# Antibody recognition of a Cro/CI family transcriptional regulator

The target was a Cro/CI family transcriptional regulator from Bacillota.

Target sequence (residues cited without a prefix): MLNHKMKIARMEKGYTQQQLAQKIGITRQTISLIEKGAYNPSLKLCMEICYELEKTLDQLFWIDKEGD

Starting antibody Fv (heavy chain H: and light chain L:, each numbered sequentially): VH: QVQLVQSGAEVKETGESLNISCKVSGNNFSDYVISWVRQMPGNGLEWMGRIFLISLRANYRPSFQGHVTISADKSTSTAYLQWRSLKASDTAMYYCARTDLEAVLNPRLRNNSIIWGQGTMVTVSS VL: EIVMTQSPLTLPVTPGAPASISCRSSQSVVNDDGDDALDWYLQKPGQSPQLLIYLVSKRYSGVPDRFSGSGSGTDFTLKISRVEAEDVGVYYCMQSVMLADFGQGTRLEIK

Here is the predicted structure of the unmutated complex.
């Protein structure tokens, strides 16, 4: 499941995937997998992404009932 | 083709403020990103910055950071380029351009997604 | 900021002849998807800019197939197979990885 909300927030900050990964201390590949919906981040990692992108968990990681 | 409507030409003096506008045509305001491009007389194009209309957050080319403000108003479907204090070097043509947010997120979808304004000439005399 | 350097800056061409414009970036323009985010614009006299080519080689809607783009890394080329009078104007390359930077422009002239 694609995470367009996270990608939009990252681009609003002017970050490439590599730049965001460096700021959080994870790999670019992990950021890519999160945005593609192929990796379910821990709550702690979600919160760190939210702090860096100046968003809330609801703004970035809300999942509709019929989606994963 | 469809063209974004920009505000009329401006003749101003150094030190004055200015707000020029770009009416954002389209079905859903939040589906777009608006970019501003400057062209000084006899010179090439300069990308100034953009605003994501979904969030009203702007990015700037570093050389323009702090000199201009890019903003928008959803209720009037209008984007703005603003100066607090004009310089003679701000004399230029200013274009706005609308790009679909989806094409910004995935540049492979960029075909047929860009609409330009007609330009606003700003003349700043000392 | 990425410096985009075009050559030549002025290009006089005989009608019907081919034209080639070079663009070099000061650093990689590869985006998050692994594509080179290099675009080509044309500004005809008295007009707003128009997109010709995006992602190095993809033609924008309505652009004739005599326009083609190529390149990789930091070196890119726009080619016009047979220049027509309507092709007169200034050509710009632009990187659009995250923010954007235009080259200085190449003025295409009919001689």
């Amino acid at each position: 499941m694609l995470n367009h909300k996270m990608k939009i927030a990252r681009m609003e900050k002017g970050y490439t995937q590599q730049q965001l990964a460096q700021k959080i201390g994870i790999t670019r590949q992990t950021i890519s997998l999160i945005e593609k919906g192929a990796y379910n981040p821990s709550l702690k990692l979600c919160m760190e992404i939210c702090y860096e992108l100046e968003k809330t968990l609801d703004q970035l990681f809300w999942i509709d009932k019929e989606g994963d | 083709q469809v063209q974004l409507v920009q505000s009329g030409a401006e003749v101003k003096e150094t030190g004055e403020s200015l707000n020029i506008s770009c009416k954002v045509s389209g079905n859903n305001f939040s589906d777009y990103v608006i970019s501003w491009v400057r062209q000084m007389p006899g010179n090439g194009l300069e990308w100034m910055g953009r605003i994501f209309l979904i969030s009203l957050r702007a990015n700037y080319r570093p050389s323009f950071q702090g000199h201009v403000t890019i903003s928008a108003d959803k209720s009037t479907s209008t984007a703005y380029l603003q100066w607090r204090s004009l310089k003679a070097s701000d004399t230029a043509m200013y274009y706005c351009a609308r790009t679909d947010l989806e094409a910004v997120l995935n540049p492979r979808l960029r075909n047929n997604s860009i609409i330009w304004g007609q330009g606003t000439m700003v003349t700043v005399s000392s | 900021e990425i410096v985009m350097t075009q050559s030549p800056l002025t290009l006089p061409v005989t009608p019907g002849a081919p034209a080639s414009i070079s663009c070099r970036s000061s650093q990689s323009v590869v985006n998050d998807d692994g594509d080179d985010a290099l675009d080509w614009y044309l500004q005809k006299p008295g007009q707003s800019p128009q997109l010709l080519i995006y992602l190095v080689s993809k033609r924008y809607s309505g652009v004739p197939d005599r326009f083609s783009g190529s390149g990789s890394g930091t070196d890119f080329t726009l080619k016009i197979s047979r220049v027509e009078a309507e092709d007169v104007g200034v050509y710009y390359c632009m990187q659009s990885v995250m923010l954007a930077d235009f080259g200085q422009g190449t003025r295409l002239e009919i001689k």

All structures and binding effects described here were predicted by computation, not measured in a laboratory.

## H:Leu105Ile

The H:Leu105Ile candidate was set against the starting design, and its predicted binding was superior. In CDR-H3, leucine had packed against Lys7 and Ile8 on the target's N-terminal helix, with a backbone hydrogen bond to Lys7. Isoleucine preserved these contacts and also reached His4 and Met11, suggesting that a side chain branched nearer the backbone fitted this helical face better. Elsewhere, L:Asp33 gained a salt bridge to Lys7, and H:Arg57 a hydrogen bond to the Glu54 backbone. The candidate became the incumbent, the design to beat.

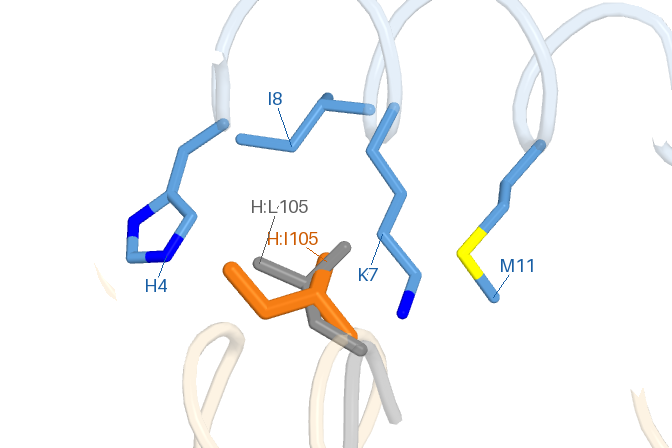
H:Leu105Ile beside His4, Lys7, Ile8 and Met11, with the old side chain in gray, the new one in orange and target residues in blue. Here and below, any dashes link polar atoms that lie close in one sampled model; some don't hold up in repeat predictions, and the text doesn't count them.

## H:Arg57Gly, H:Ile105Leu and L:Asp32Gln

With the incumbent as the baseline, H:Arg57Gly, H:Ile105Leu and L:Asp32Gln together lowered predicted affinity. In CDR-H2, arginine had lain against Glu12, formed a salt bridge with Glu54 and hydrogen-bonded to the backbone of Leu53 and Glu54; glycine merely grazed Glu12. Leucine at H:105 gave up Met11. In CDR-L1, glutamine replaced a salt bridge to Arg10 with a hydrogen bond and lost the bond to the Gln17 backbone. The L:Asp33 bridge also disappeared. Any of the edits could have contributed, and none was retained.

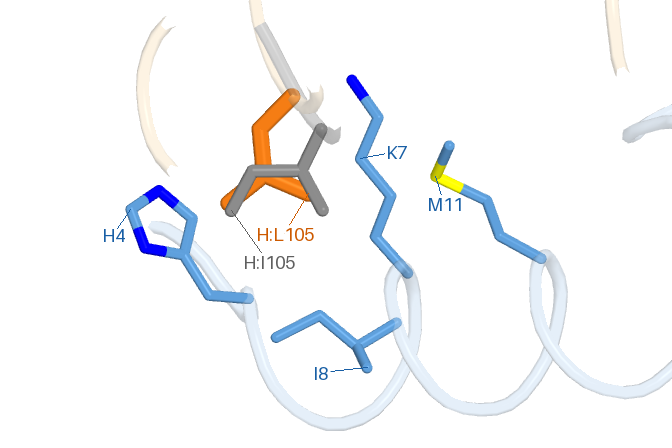
H:Ile105Leu with target residues His4, Lys7, Ile8 and Met11.

## H:Leu101Ser

With H:Leu101Ser, the antibody's predicted hold on the target loosened sharply. This CDR-H3 leucine had rested on Ile8, whereas the serine candidate could not be placed reliably on the target. A small hydroxyl-bearing side chain probably could not replace the hydrophobic cover that leucine provided.

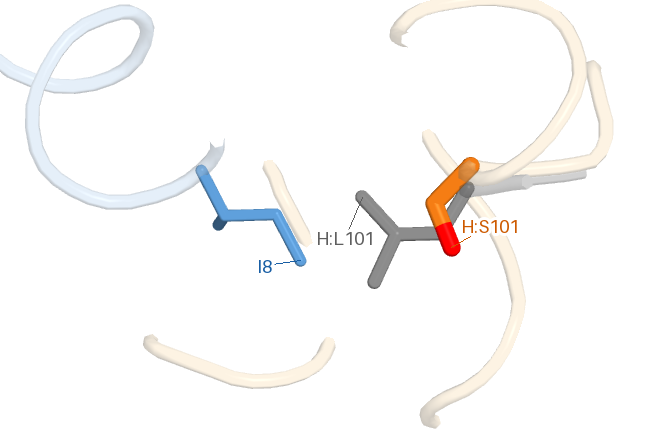
H:Leu101Ser beside target residue Ile8.

## H:Asn59Asp, H:Leu101Asn and L:Asp32Tyr

Between the incumbent and the candidate carrying H:Asn59Asp, H:Leu101Asn and L:Asp32Tyr, the better predicted binder was the incumbent, by far. No dependable binding arrangement emerged. The edits put a negative charge where H:Asn59, in CDR-H2, had bonded to the Glu12 backbone, made the partner of Ile8 polar, and removed the acid facing Arg10. Their separate costs could not be resolved.

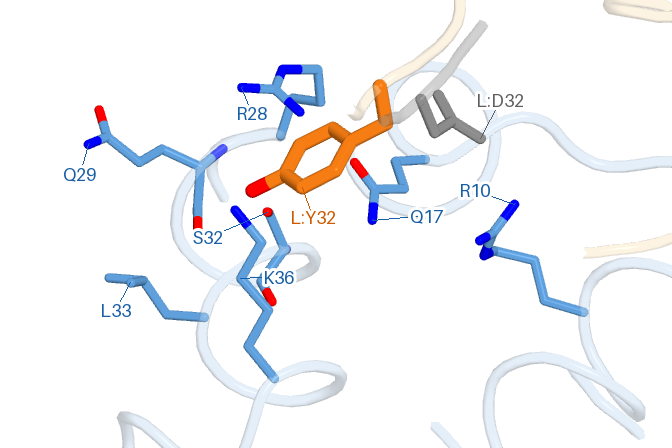
L:Asp32Tyr laid onto the earlier design's pose, near target residues including Arg10, Gln17 and Arg28.

## H:Leu101Gln

When the H:Leu101Gln candidate was compared with the incumbent, its predicted binding proved far inferior. Leucine's packing on Ile8 again gave way to an uncertain placement of the antibody. Glutamine is much closer to leucine in size than serine is, so the shared problem appeared to be polarity more than lost bulk.

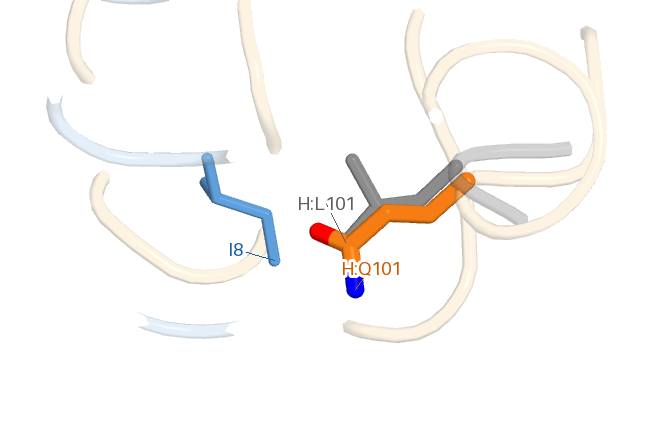
H:Leu101Gln beside target residue Ile8.

## H:Arg57Asp

Relative to the incumbent, H:Arg57Asp reduced the computed affinity. Arginine had tolerated the nearby positive charge of Lys55 while pairing with Glu54 and bonding to the neighboring backbone. Aspartate lost those interactions and set its own negative charge near Glu12. Together with the glycine candidate, this suggested that the site between the target's glutamates suited a long, positive side chain.

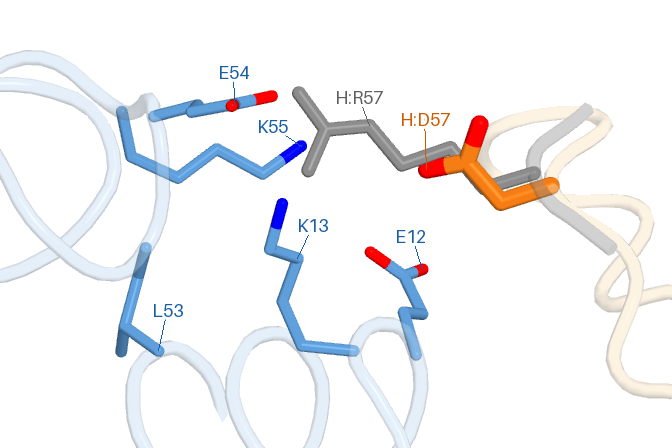
H:Arg57Asp with target residues Glu12, Lys13, Leu53, Glu54 and Lys55.

## H:Phe52His, H:Asn59His and L:Asp32Lys

With H:Phe52His, H:Asn59His and L:Asp32Lys, the modelled grip weakened greatly, and no trustworthy complex was obtained. A more polar ring replaced the CDR-H2 phenylalanine that had packed on Met11 and Glu12, another displaced the asparagine bonded to the Glu12 backbone, and lysine reversed the charge opposite Arg10. Repulsion was a plausible contributor, but no edit could be singled out.

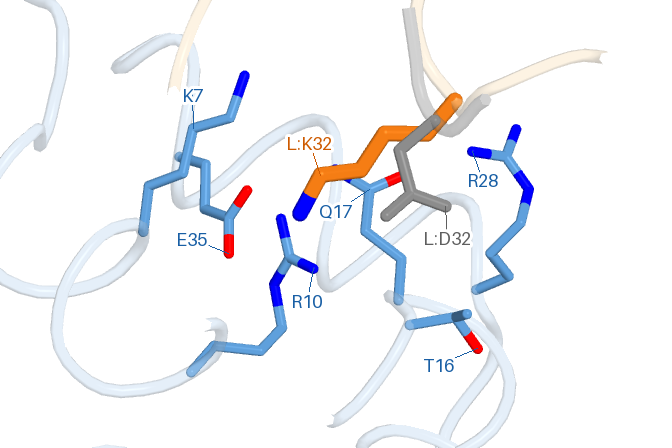
L:Asp32Lys laid onto the earlier design's pose, near target residues including Lys7, Arg10, Gln17 and Glu35.

## L:Asp32Asn

Of the incumbent and the L:Asp32Asn candidate, the incumbent was predicted to bind much better. Asparagine has nearly the shape of aspartate but no charge. It still touched Gln17, yet lost both the Arg10 salt bridge and the Gln17 backbone bond. The changes spread: L:Asp33 parted from Lys7, H:Ile105 from Ile8 and L:Met98 from Met11, although H:Arg50 gained a bond to the Met11 backbone. The carboxylate thus seemed to help seat the wider interface.

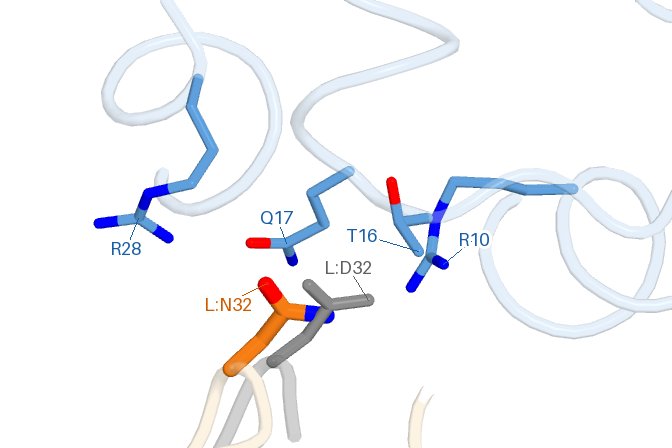
L:Asp32Asn with target residues Arg10, Thr16, Gln17 and Arg28.

## H:Thr99Ile, H:Ile105Leu and L:Met98Ile

The candidate combining H:Thr99Ile, H:Ile105Leu and L:Met98Ile was weighed against the incumbent, and its predicted binding was inferior. Neither residue at H:99, in CDR-H3, touched the target consistently. Leucine at H:105 again missed Met11. In CDR-L3, methionine had contacted Met11, Gly14 and Thr16, whereas isoleucine kept only Thr16.

H:Val104 and H:Arg50 picked up contacts with Met11, but the L:Asp33 salt bridge and the backbone bonds to Glu54 and Gln17 were lost, and L:Asp32 drew near the like-charged Glu35. The reversion at H:105 was a reasonable suspect, though the other edits could not be cleared.

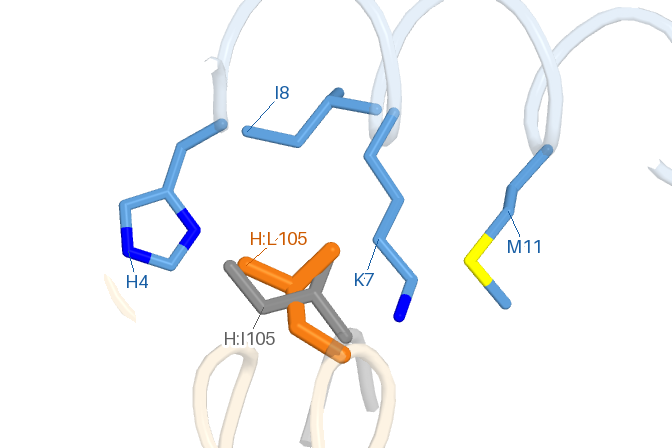
H:Ile105Leu with target residues His4, Lys7, Ile8 and Met11.

## H:Asn59Leu, H:Asp100Pro and L:Met98Ile

Taking the incumbent as the reference, H:Asn59Leu, H:Asp100Pro and L:Met98Ile raised predicted affinity. At H:59, leucine exchanged the hydrogen bond to the Glu12 backbone for packing on Gly14, whose lack of a side chain allows a close approach. Isoleucine at L:98 left Met11 but lay along Gly14, Tyr15 and Thr16, the loop following the helix. H:Ile105 lost touch with Ile8.

Neither aspartate nor proline at H:100 made lasting target contact, so any effect there was presumably indirect, perhaps through stiffening CDR-H3. Since L:Met98Ile had also appeared in a weaker candidate, credit belonged to the combination, which became the incumbent.

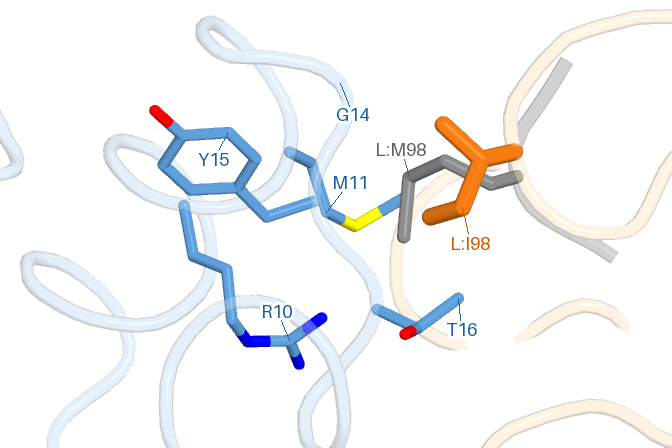
L:Met98Ile with target residues Arg10, Met11, Gly14, Tyr15 and Thr16.

## H:Ser55Thr, H:Leu59Met and H:Val104Glu

With H:Ser55Thr, H:Leu59Met and H:Val104Glu, the predicted hold slackened. In CDR-H2, threonine kept serine's hydrogen bond to Glu12 and added packing there. Methionine, however, only brushed Met11, Glu12 and Gly14, where leucine had sat against Gly14. Glutamate at H:104, like valine, scarcely reached Met11. H:Phe52 gained contact with Ile8, while L:Asp32 lost contact with Thr16. Looser packing at H:59 or the new charge beside Met11 might have explained the decline, and the incumbent stayed.

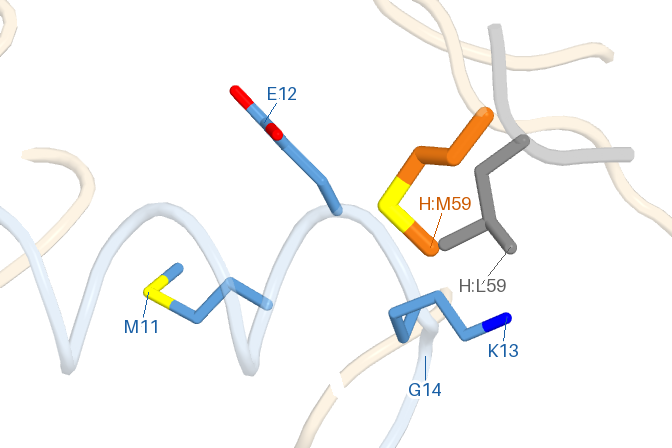
H:Leu59Met with target residues Met11, Glu12, Lys13 and Gly14.

## L:Asp32Arg

Of the L:Asp32Arg candidate and the incumbent, the latter was by far the better predicted binder. Aspartate had paired with Arg10, packed on Thr16 and Gln17, and bonded to the Gln17 backbone. With arginine, no credible bound position was found, as might be expected when a bulky positive group confronts Arg10.

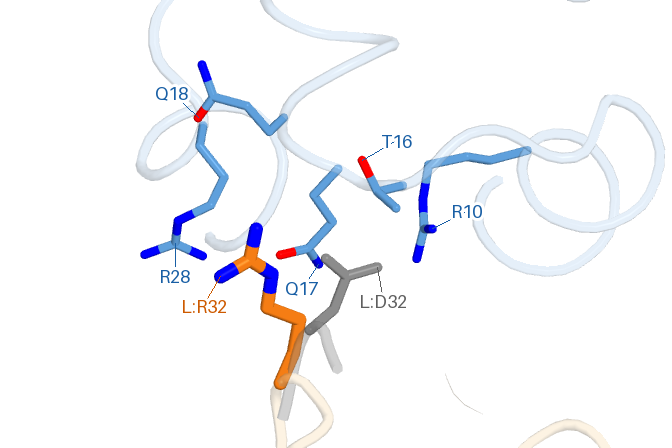
L:Asp32Arg with target residues Arg10, Thr16, Gln17, Gln18 and Arg28.

## L:Asp32Pro

Set against the incumbent, the L:Asp32Pro candidate showed greatly inferior binding in the model. Proline kept only the packing on Gln17, having no group with which to replace the salt bridge or hydrogen bond, and H:Ile105 slipped off Met11. Its ring might also have constrained CDR-L1, but the feature common to every replacement at L:32 was the missing negative charge.

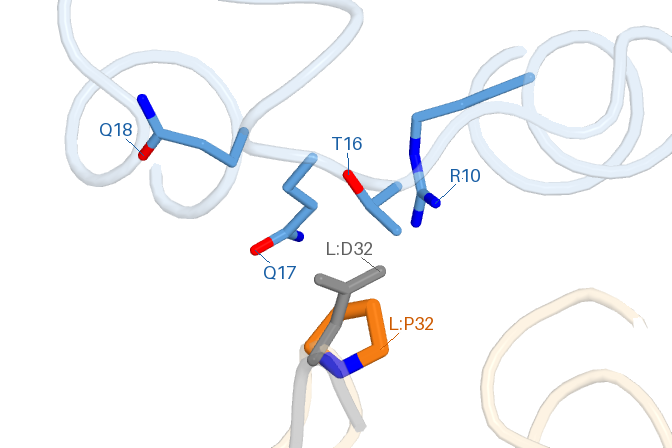
L:Asp32Pro with target residues Arg10, Thr16, Gln17 and Gln18.

## H:Glu102Gly

With the incumbent as the baseline, H:Glu102Gly left predicted affinity about the same. This CDR-H3 glutamate had only skimmed His4, and glycine made no persistent contact, so the side chain apparently contributed little. The edit was not carried forward.

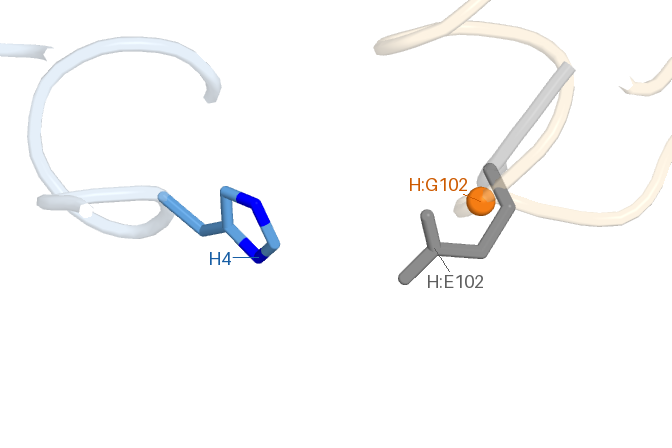
H:Glu102Gly beside target residue His4.

## H:Ser55Trp

With H:Ser55Trp, the predicted hold on the target tightened. Serine had offered a hydrogen bond to Glu12. Tryptophan gave this up and spread over Lys5, Ile8, Ala9 and Glu12 on the helix, as well as Lys55 in a separate loop. A broad indole ring can cover both hydrophobic residues and the aliphatic stems of charged ones, which probably outweighed the lost bond. H:Phe52 and H:Ile105 also closed onto Ile8, and H:Ile54 reached Lys5. The candidate became the incumbent.

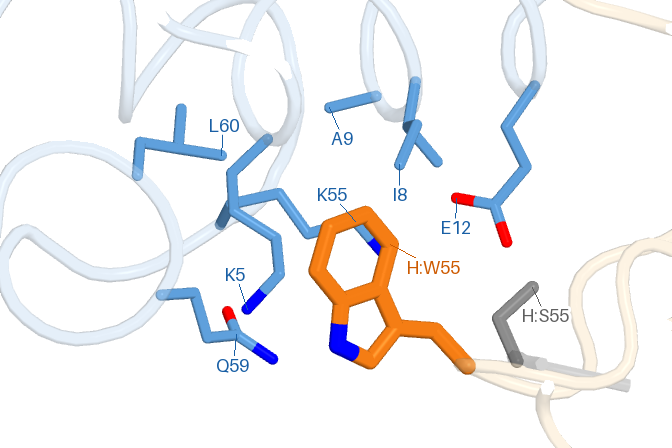
H:Ser55Trp with target residues including Lys5, Ile8, Ala9, Glu12 and Lys55.

## The resulting design

The best design overall carried H:Ser55Trp, H:Asn59Leu, H:Asp100Pro, H:Leu105Ile and L:Met98Ile. It was predicted to bind far better than the starting antibody, and its interface was modelled with confidence.

Final sequence: VH: QVQLVQSGAEVKETGESLNISCKVSGNNFSDYVISWVRQMPGNGLEWMGRIFLIWLRALYRPSFQGHVTISADKSTSTAYLQWRSLKASDTAMYYCARTPLEAVINPRLRNNSIIWGQGTMVTVSS VL: EIVMTQSPLTLPVTPGAPASISCRSSQSVVNDDGDDALDWYLQKPGQSPQLLIYLVSKRYSGVPDRFSGSGSGTDFTLKISRVEAEDVGVYYCMQSVILADFGQGTRLEIK

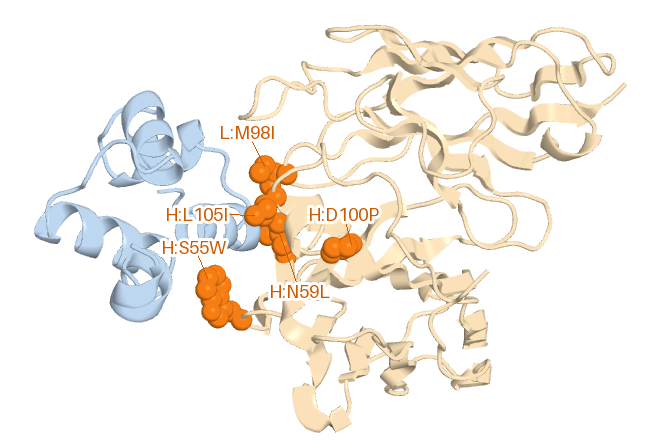
The final complex, with the target in pale blue, the binder in pale orange and the side chains that differ from the start as orange spheres.

## What the target wanted from a binder

The predictions favored hydrophobic cover over the N-terminal helix, especially Ile8 and Met11. That meant leucine at H:101, isoleucine over leucine at H:105 and a broad aromatic side chain at H:55, supported by H:Phe52 and H:Ile54. The loop from Gly14 to Thr16 accepted branched aliphatic residues at H:59 and L:98, although these helped only as a tested set with H:Pro100.

Around this core, the predictions favored complementary charges: above all aspartate at L:32 for Arg10, and arginine at H:57 for Glu54. L:Asp33 paired with Lys7 but was never itself edited. The changes to avoid were polar residues at H:101, neutral or positive residues at L:32, and loss or reversal of the charge at H:57. Neutral hydrogen bonds to Glu12 from H:55 and H:59 could be traded for packing, and the side chain at H:102 appeared dispensable.